# Side-chain substitutions in a minibinder against a Streptomyces YgjP-like protein

The target is a YgjP-like metallopeptidase domain-containing protein from an unclassified Streptomyces, and the sequence may represent one domain of it.

Target sequence: GGRAIAEWYAACGSRWLTVRMPSYAGMIGVSSKALVVRDLGPRWGACAPDGTITVHWAVLQLPAALVDLVLVHELCHLRAPGHGAAFRGLVRRTLPDADERERRFAEEEPELWRGAVR

Starting binder sequence: MKLNKREIKAAIRLFEQTVEFKEKHPGENEEETESILKEIAEVLMKNTGVELDLDNLSVKSLKKFLKKVKAQ

In silico complex, binder last:
Amino acid sequence: GGRAIAEWYAACGSRWLTVRMPSYAGMIGVSSKALVVRDLGPRWGACAPDGTITVHWAVLQLPAALVDLVLVHELCHLRAPGHGAAFRGLVRRTLPDADERERRFAEEEPELWRGAVR
Amino acid sequence: MKLNKREIKAAIRLFEQTVEFKEKHPGENEEETESILKEIAEVLMKNTGVELDLDNLSVKSLKKFLKKVKAQ
Repeated sequence: GGRAIAEWYAACGSRWLTVRMPSYAGMIGVSSKALVVRDLGPRWGACAPDGTITVHWAVLQLPAALVDLVLVHELCHLRAPGHGAAFRGLVRRTLPDADERERRFAEEEPELWRGAVR
Repeated sequence: MKLNKREIKAAIRLFEQTVEFKEKHPGENEEETESILKEIAEVLMKNTGVELDLDNLSVKSLKKFLKKVKAQ
């Protein structure tokens, strides 16, 4: 049923992000403890104090550049907590076009389907 | 596995991201990337009727498949 499909999609996404994450983690100079893909309610990503990175499954519907934006944002929290100048600088050094990606994200976000995996 | 229209669209988007990675990062994580592509493609083939040769996962072949499933 719907639950099996949601679990399948999150599992595929987890495998995919595990392939994708290491190059960014290396660029930023961090190492996450774990990567989790699941329903994250109103949030697209989270970085737990123990170093676990979580990405909302619905993010996986976005173009790769926008998935990378979410991933990089959460990885940067491992090194620069909060959303101040240090954090923003780290994101921009990792993704020089981060401002453009953020604009694109805002355009795509309202159309994302988030329903069945809650 | 039977998917509704939204679920098919979501699967297509994940497949597309994975094809893009394969194209831009040749030789990186090939075995796992192809394993992921095969798994998603099998579900898409079952739900759309579009065929992909699972023994030929070249970027050209994958993009042709992707274009066809998007046209559904």

The site is a largely helical surface of the target. Ile5, Trp8, Tyr9, Cys12, Arg15, Trp16 and Val19 form one stretch, joined by the segment from Leu60 to Val67 and by Trp113 in a loop. The 72-residue binder meets it mainly through its first and second helices.

All structures and effects described here come from computation, and none is measured experimentally. Each round makes one substitution in the working design, the best binder so far, and is judged against it.

## Round 1: Glu7Arg

Glu7Arg, in the binder's first helix, scores far below the working design. Glu7 lies against target Ile5 and Trp113, whereas the arginine variant cannot be placed reliably on the target. The longer side chain or the reversed charge may be responsible, although the glutamate has no salt bridge to the target to lose.

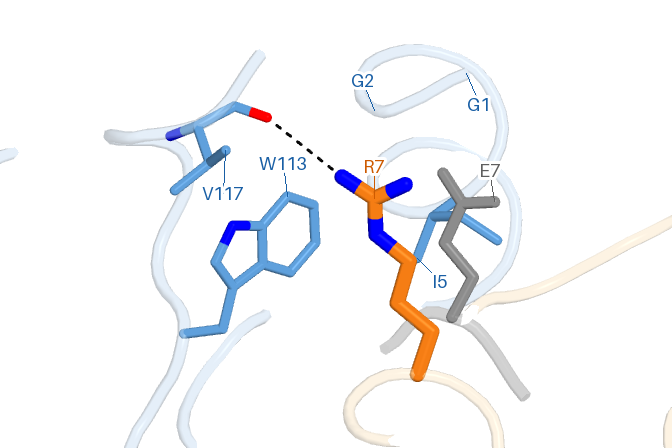
Glu7Arg near target Ile5 and Trp113, with the old side chain in gray, the new one in orange and target residues in blue. The close-ups each come from a single predicted structure, whose polar contacts are dashed; the text counts only contacts that most of the models share.

## Round 2: Glu39Lys

With Glu39Lys, in the second helix, predicted binding is much weaker. Glu39 forms a salt bridge with target Arg15, hydrogen-bonds to target Trp8, and rests against that ring and target Cys12. Lysine cannot accept a hydrogen bond and would bring a positive charge beside the arginine, which plausibly explains why no dependable complex emerges.

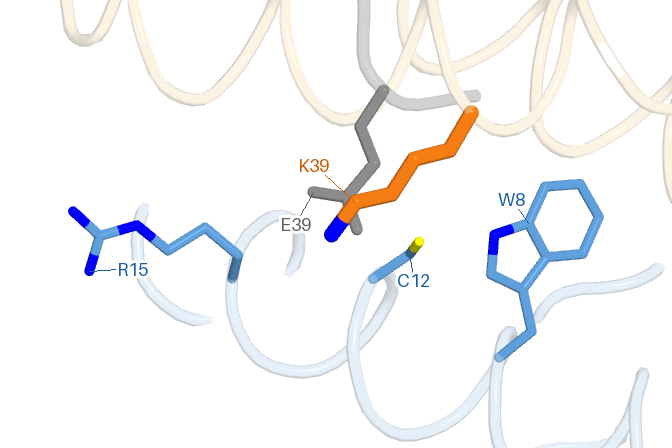
Glu39Lys with target Trp8, Cys12 and Arg15.

## Round 3: Glu39Val

Glu39Val is predicted to be strongly deleterious, and the binder's placement becomes uncertain. Valine carries no charge to repel target Arg15, so repulsion alone cannot account for the sensitivity of this position. The loss shared with lysine is the carboxylate that links target Arg15 and Trp8.

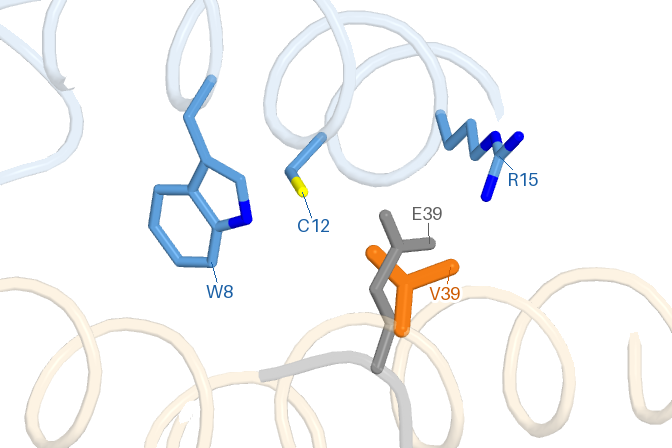
Valine in place of binder Glu39, beside target Trp8, Cys12 and Arg15.

## Round 4: Leu14Ala

Leu14Ala makes the design far less likely to bind, by the model. Leu14 projects from the first helix into the middle of the site, among target Tyr9, Cys12, Gly13, Trp16 and Leu60. Alanine suits a helix but would leave much of this nonpolar hollow empty, and the variant has no well-defined binding mode.

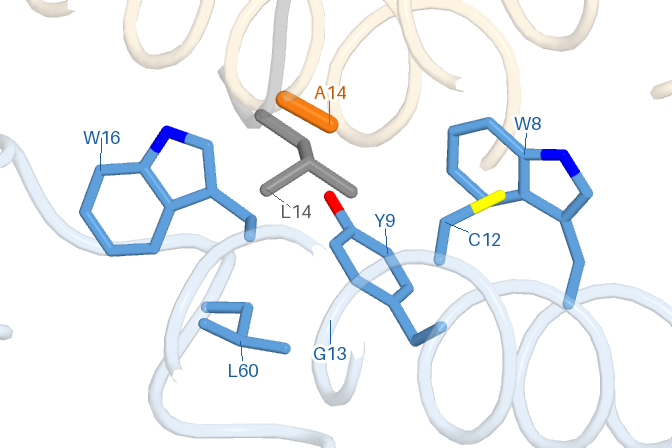
Leu14Ala among target Trp8, Tyr9, Cys12, Gly13, Trp16 and Leu60.

## Round 5: Glu39Gly

After Glu39Gly, computed binding drops sharply, with no trustworthy arrangement of the two chains. Glycine gives up every side-chain interaction with target Trp8, Cys12 and Arg15 and may also loosen the helix. Together, lysine, valine and glycine suggest that the glutamate's polar bonds are needed.

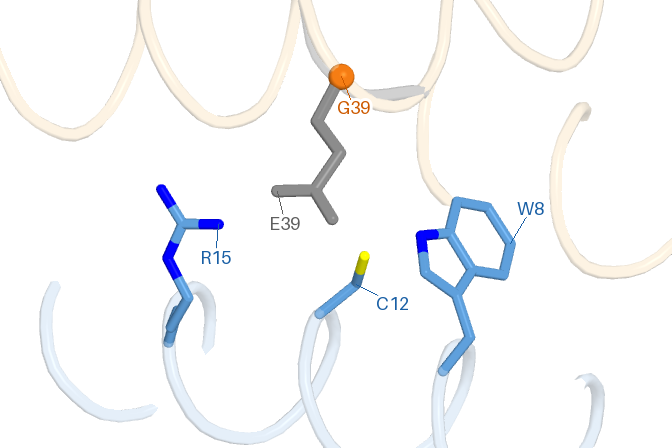
Glu39Gly laid onto the earlier design's pose, with target Trp8, Cys12 and Arg15.

## Round 6: Gln17Trp

Gln17Trp, in the first helix, scores well below the working design. Gln17 sits against target Trp16 and Ala64 and hydrogen-bonds to the backbone of target Leu60 and Leu62. A rigid indole is unlikely to reproduce those bonds and may not fit the space. The model finds no convincing placement for this variant.

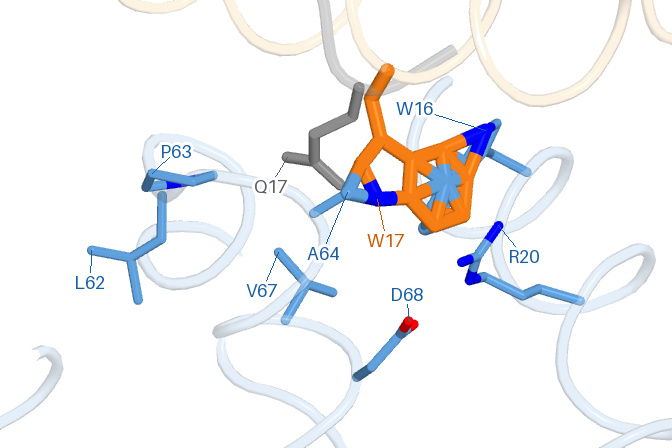
Gln17Trp near target Trp16, Leu62, Ala64 and Val67.

## Round 7: Gln17Met

Gln17Met leaves predicted binding much weaker. Methionine, close to glutamine in size, does find room against target Trp16, Leu60 and Val67, but the backbone hydrogen bonds disappear. Elsewhere, binder Glu7 reaches target Gly1, while binder Met1, Leu14 and Glu39 lose touch with target Ile5, Trp16 and Cys12, respectively. Nonpolar contact appears to be a poor replacement for the amide's bonds.

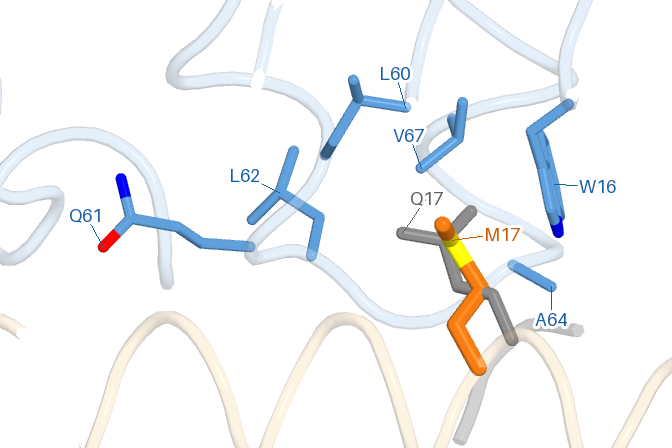
Gln17Met with target Trp16, Leu60, Leu62, Ala64 and Val67.

## Round 8: Gln17Glu

For Gln17Glu, the predicted effect is severely deleterious, and no reliable complex is obtained. Glutamate keeps glutamine's shape, but its charged end cannot donate hydrogen bonds to backbone carbonyls such as those of target Leu60 and Leu62. The likeliest requirement, consistent with tryptophan and methionine too, is a donor of just the right reach.

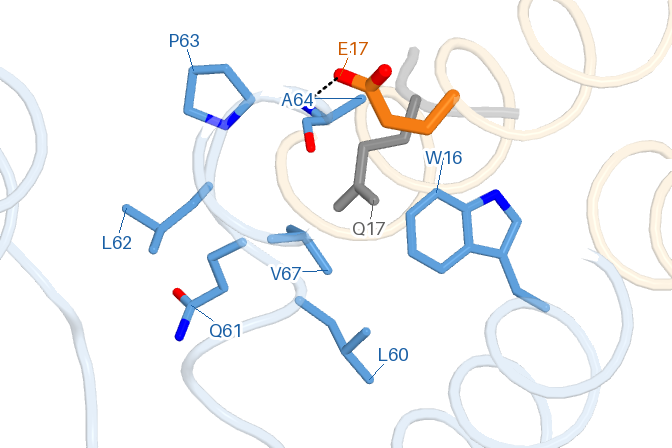
Gln17Glu beside target Trp16 and the segment from Leu60 to Ala64.

## Round 9: Ala10Lys

Ala10Lys, in the first helix, sends computed binding steeply down. Ala10 nestles among target Tyr9, Gln61 and Trp113, with a backbone hydrogen bond to that tyrosine. Lysine still meets target Tyr9 and Gln61 and reaches target Trp57, but the hydrogen bond is lost, and binder residues 6, 7 and 10 all part from target Trp113. A new contact between binder Phe21 and target Arg20 does not compensate. A small side chain probably lets this end of the helix sit close.

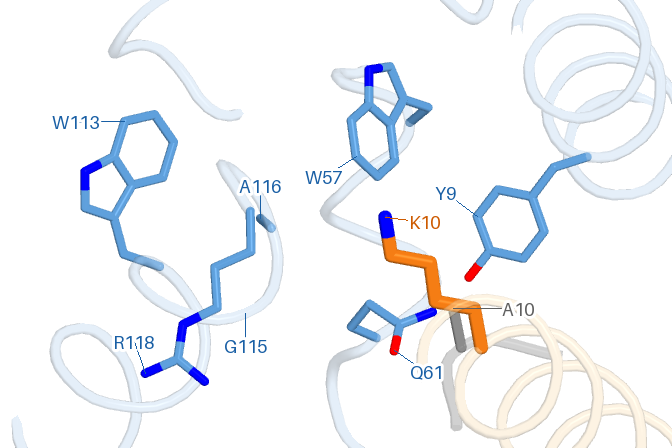
Ala10Lys near target Tyr9, Trp57, Gln61 and Trp113.

## Round 10: Ser35Tyr

With Ser35Tyr, in the second helix, the model rates binding as much less likely and cannot settle on a complex. Ser35 hydrogen-bonds to target Arg15, which also pairs with binder Glu32 and Glu39. Tyrosine has a hydroxyl too, but holds it much farther out, on a ring that may crowd this polar cluster.

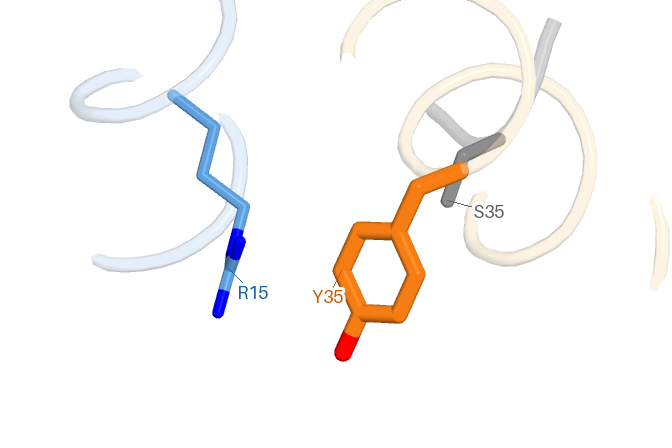
Ser35Tyr next to target Arg15.

## Round 11: Glu7Ala

Glu7Ala scores far below the working design, leaving the binder's position unresolved. Alanine is probably too short to span target Ile5 and Trp113 as glutamate does. Because it adds neither bulk nor positive charge, the result suggests that glutamate itself contributes something.

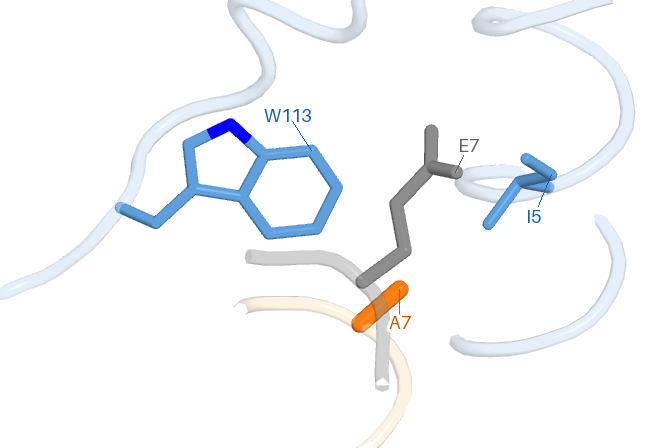
Glu7Ala with target Ile5 and Trp113.

## Round 12: Ile40Val

Ile40Val, in the second helix, weakens predicted binding. Both residues touch target Trp8, so the change is mostly seen elsewhere. Binder Leu14 loses target Trp16 and binder Gln17 loses its bond to the backbone of target Leu62, although binder Glu32 sits more closely against target Arg15. Removing one carbon may subtly alter how the helices are seated.

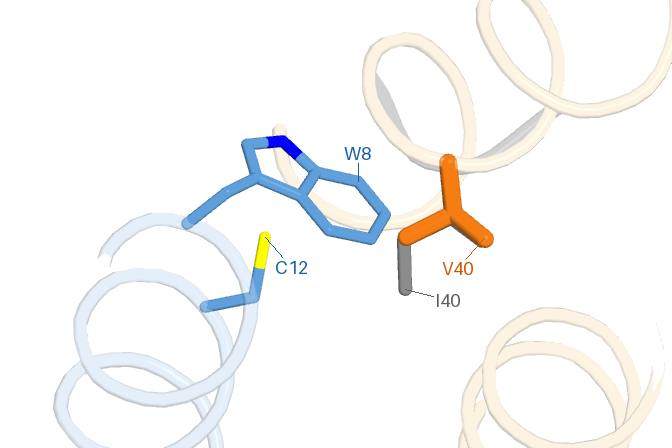
Ile40Val beside target Trp8 and Cys12.

## Round 13: Lys2Met

Lys2Met, in the binder's N-terminal loop, is predicted to be deleterious. Lys2 only grazes target Ile5, and methionine makes no lasting contact with the target. The distant contact between binder Glu39 and target Cys12 also lapses, but these small differences offer no clear explanation.

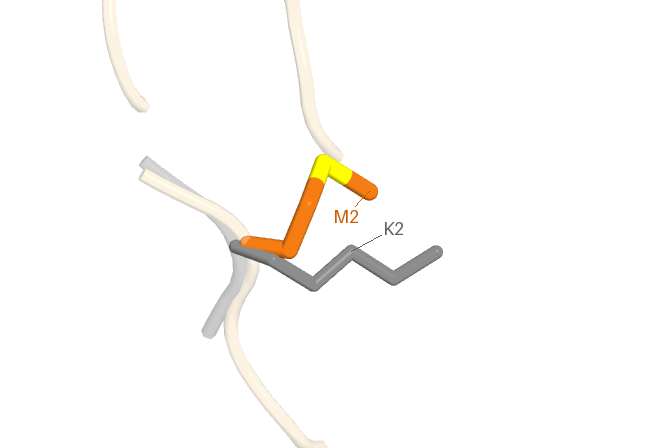
Lys2Met, with no target residue close enough to be drawn.

## Round 14: Glu7Asp

Under Glu7Asp, computed binding falls a long way, and the complex is poorly defined. Aspartate keeps the charge but is one methylene shorter and less favorable in a helix. Since arginine and alanine fare similarly, the space beside target Ile5 and Trp113 may need glutamate's particular combination of length and charge.

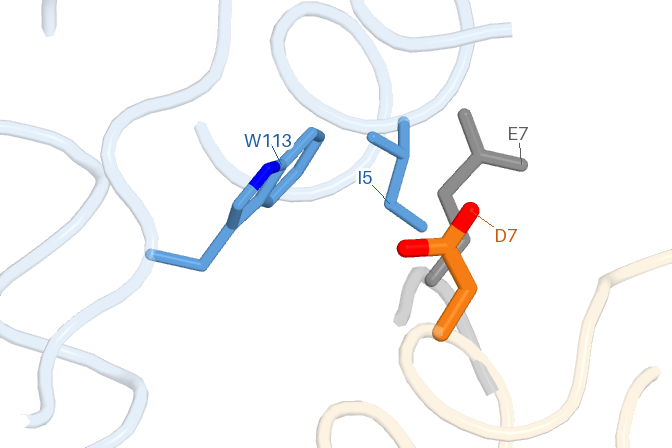
Aspartate in place of binder Glu7, near target Ile5 and Trp113.

## Round 15: Lys2Phe

Lys2Phe makes the design less likely to bind, by the model. Like methionine, phenylalanine fails to turn the glancing contact with target Ile5 into a steady one. The contacts do not explain the decline, though both variants leave a hydrophobic side chain without a partner on the target.

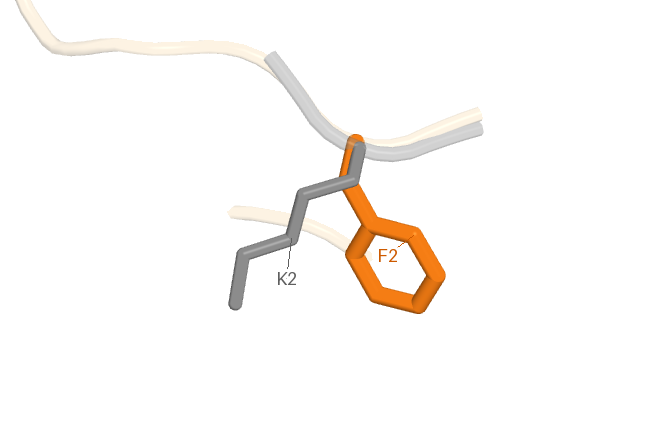
Lys2Phe, with no target residue within drawing distance.

## Round 16: Thr33Ile

Thr33Ile, in the second helix, scores above the working design and is carried forward. Thr33 only brushes target Val19, whereas isoleucine lies against both that valine and target Trp16. It keeps threonine's branched shape but replaces the hydroxyl with a longer nonpolar arm, which likely suits this hydrophobic patch. Meanwhile, binder Phe21 gains contact with target Arg20, and binder Thr18 largely loses its contact with target Trp16.

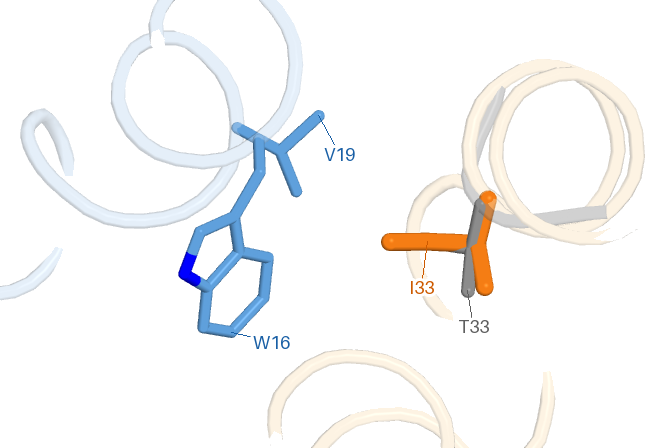
Thr33Ile with target Trp16 and Val19.

## Round 17: Thr18Leu

With Thr18Leu, in the first helix, predicted binding is much stronger, and the working design now carries both Ile33 and Leu18. Leucine restores firm contact with target Trp16, which threonine was only skimming. Binder Ile40 also reaches target Cys12, while binder Leu14 and Phe21 give up target Gly13 and Arg20, respectively. Better nonpolar coverage of the indole is a reasonable explanation, perhaps helped by leucine's greater preference for helices.

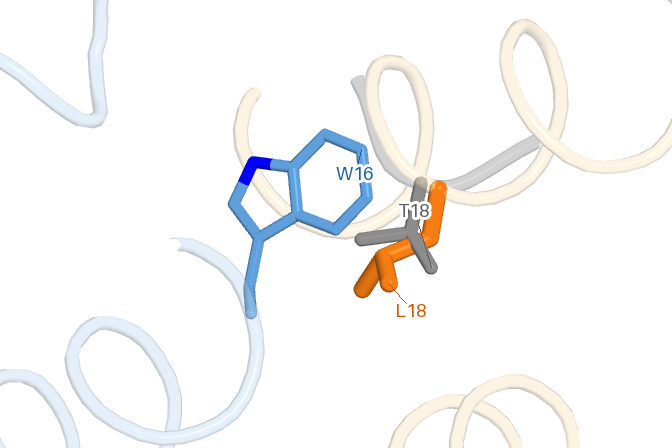
Thr18Leu beside target Trp16.

## Round 18: Leu18Phe

Leu18Phe lowers computed binding greatly. Phenylalanine still touches target Trp16, but binder Leu14 no longer does, and binder Met1 and Ala10 lose target Ile5 and Gln61, respectively. Binder Glu7 gains target Gly1, and binder Gln17 gains contact with target Gln61, including a backbone hydrogen bond. This rearrangement suggests that the larger ring shifts the first helix. Leucine is retained.

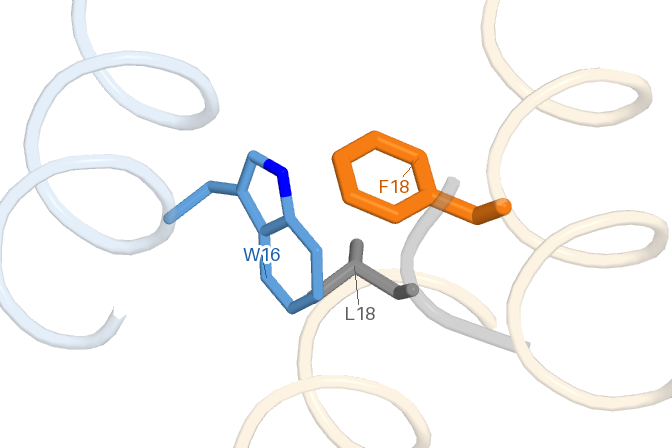
Leu18Phe next to target Trp16.

## Round 19: Ile40Trp

Ile40Trp is predicted to be highly deleterious, and no credible complex results. Ile40 now fits against both target Trp8 and Cys12, where an indole would probably be too bulky. With the smaller valine also unfavorable in the earlier design, the position seems closely matched to isoleucine, which stays.

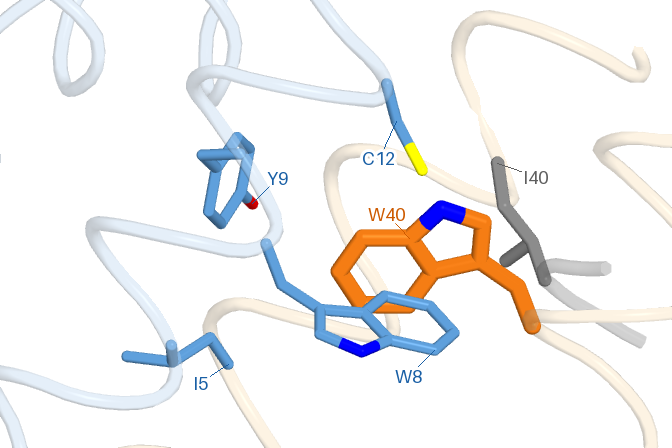
Ile40Trp among target Ile5, Trp8, Tyr9 and Cys12.

## The final design and what the target favors

The best design combines Thr33Ile and Thr18Leu. It scores far above the starting binder, and its interface is predicted with confidence.

Final binder sequence: MKLNKREIKAAIRLFEQLVEFKEKHPGENEEEIESILKEIAEVLMKNTGVELDLDNLSVKSLKKFLKKVKAQ

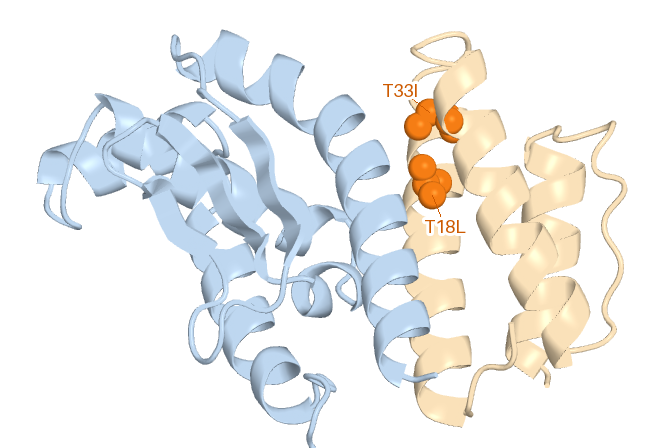
The final complex, with the target in pale blue, the binder in pale orange and the side chains that differ from the start as orange spheres.

The predictions favor a hydrophobic center of medium-sized aliphatic side chains. Binder Leu14 fills the hollow between target Tyr9 and Trp16, Leu18 and Ile33 add cover around that tryptophan, and Ile40 fits against target Trp8 and Cys12. Binder Phe21 and Ile36 also border target Trp16, though neither is varied here. Both gains come from replacing a threonine at the edge of this patch with a larger nonpolar residue.

Around that center, the model prefers specific chemistry. Binder position 17 favors glutamine's amide for the backbone of target Leu60 and Leu62. Position 39 favors glutamate for target Trp8 and Arg15, with a small serine at 35 also bonding to the arginine. Near target Trp113, position 10 is best left as alanine and position 7 as glutamate.

The predictions argue against shrinking binder positions 14 or 40, placing aromatic rings at 17, 18, 35 or 40, and removing the carboxylate at 39. They also discourage positive charge at 7 or 10, and hydrophobic replacements at position 2, which find no steady partner on the target.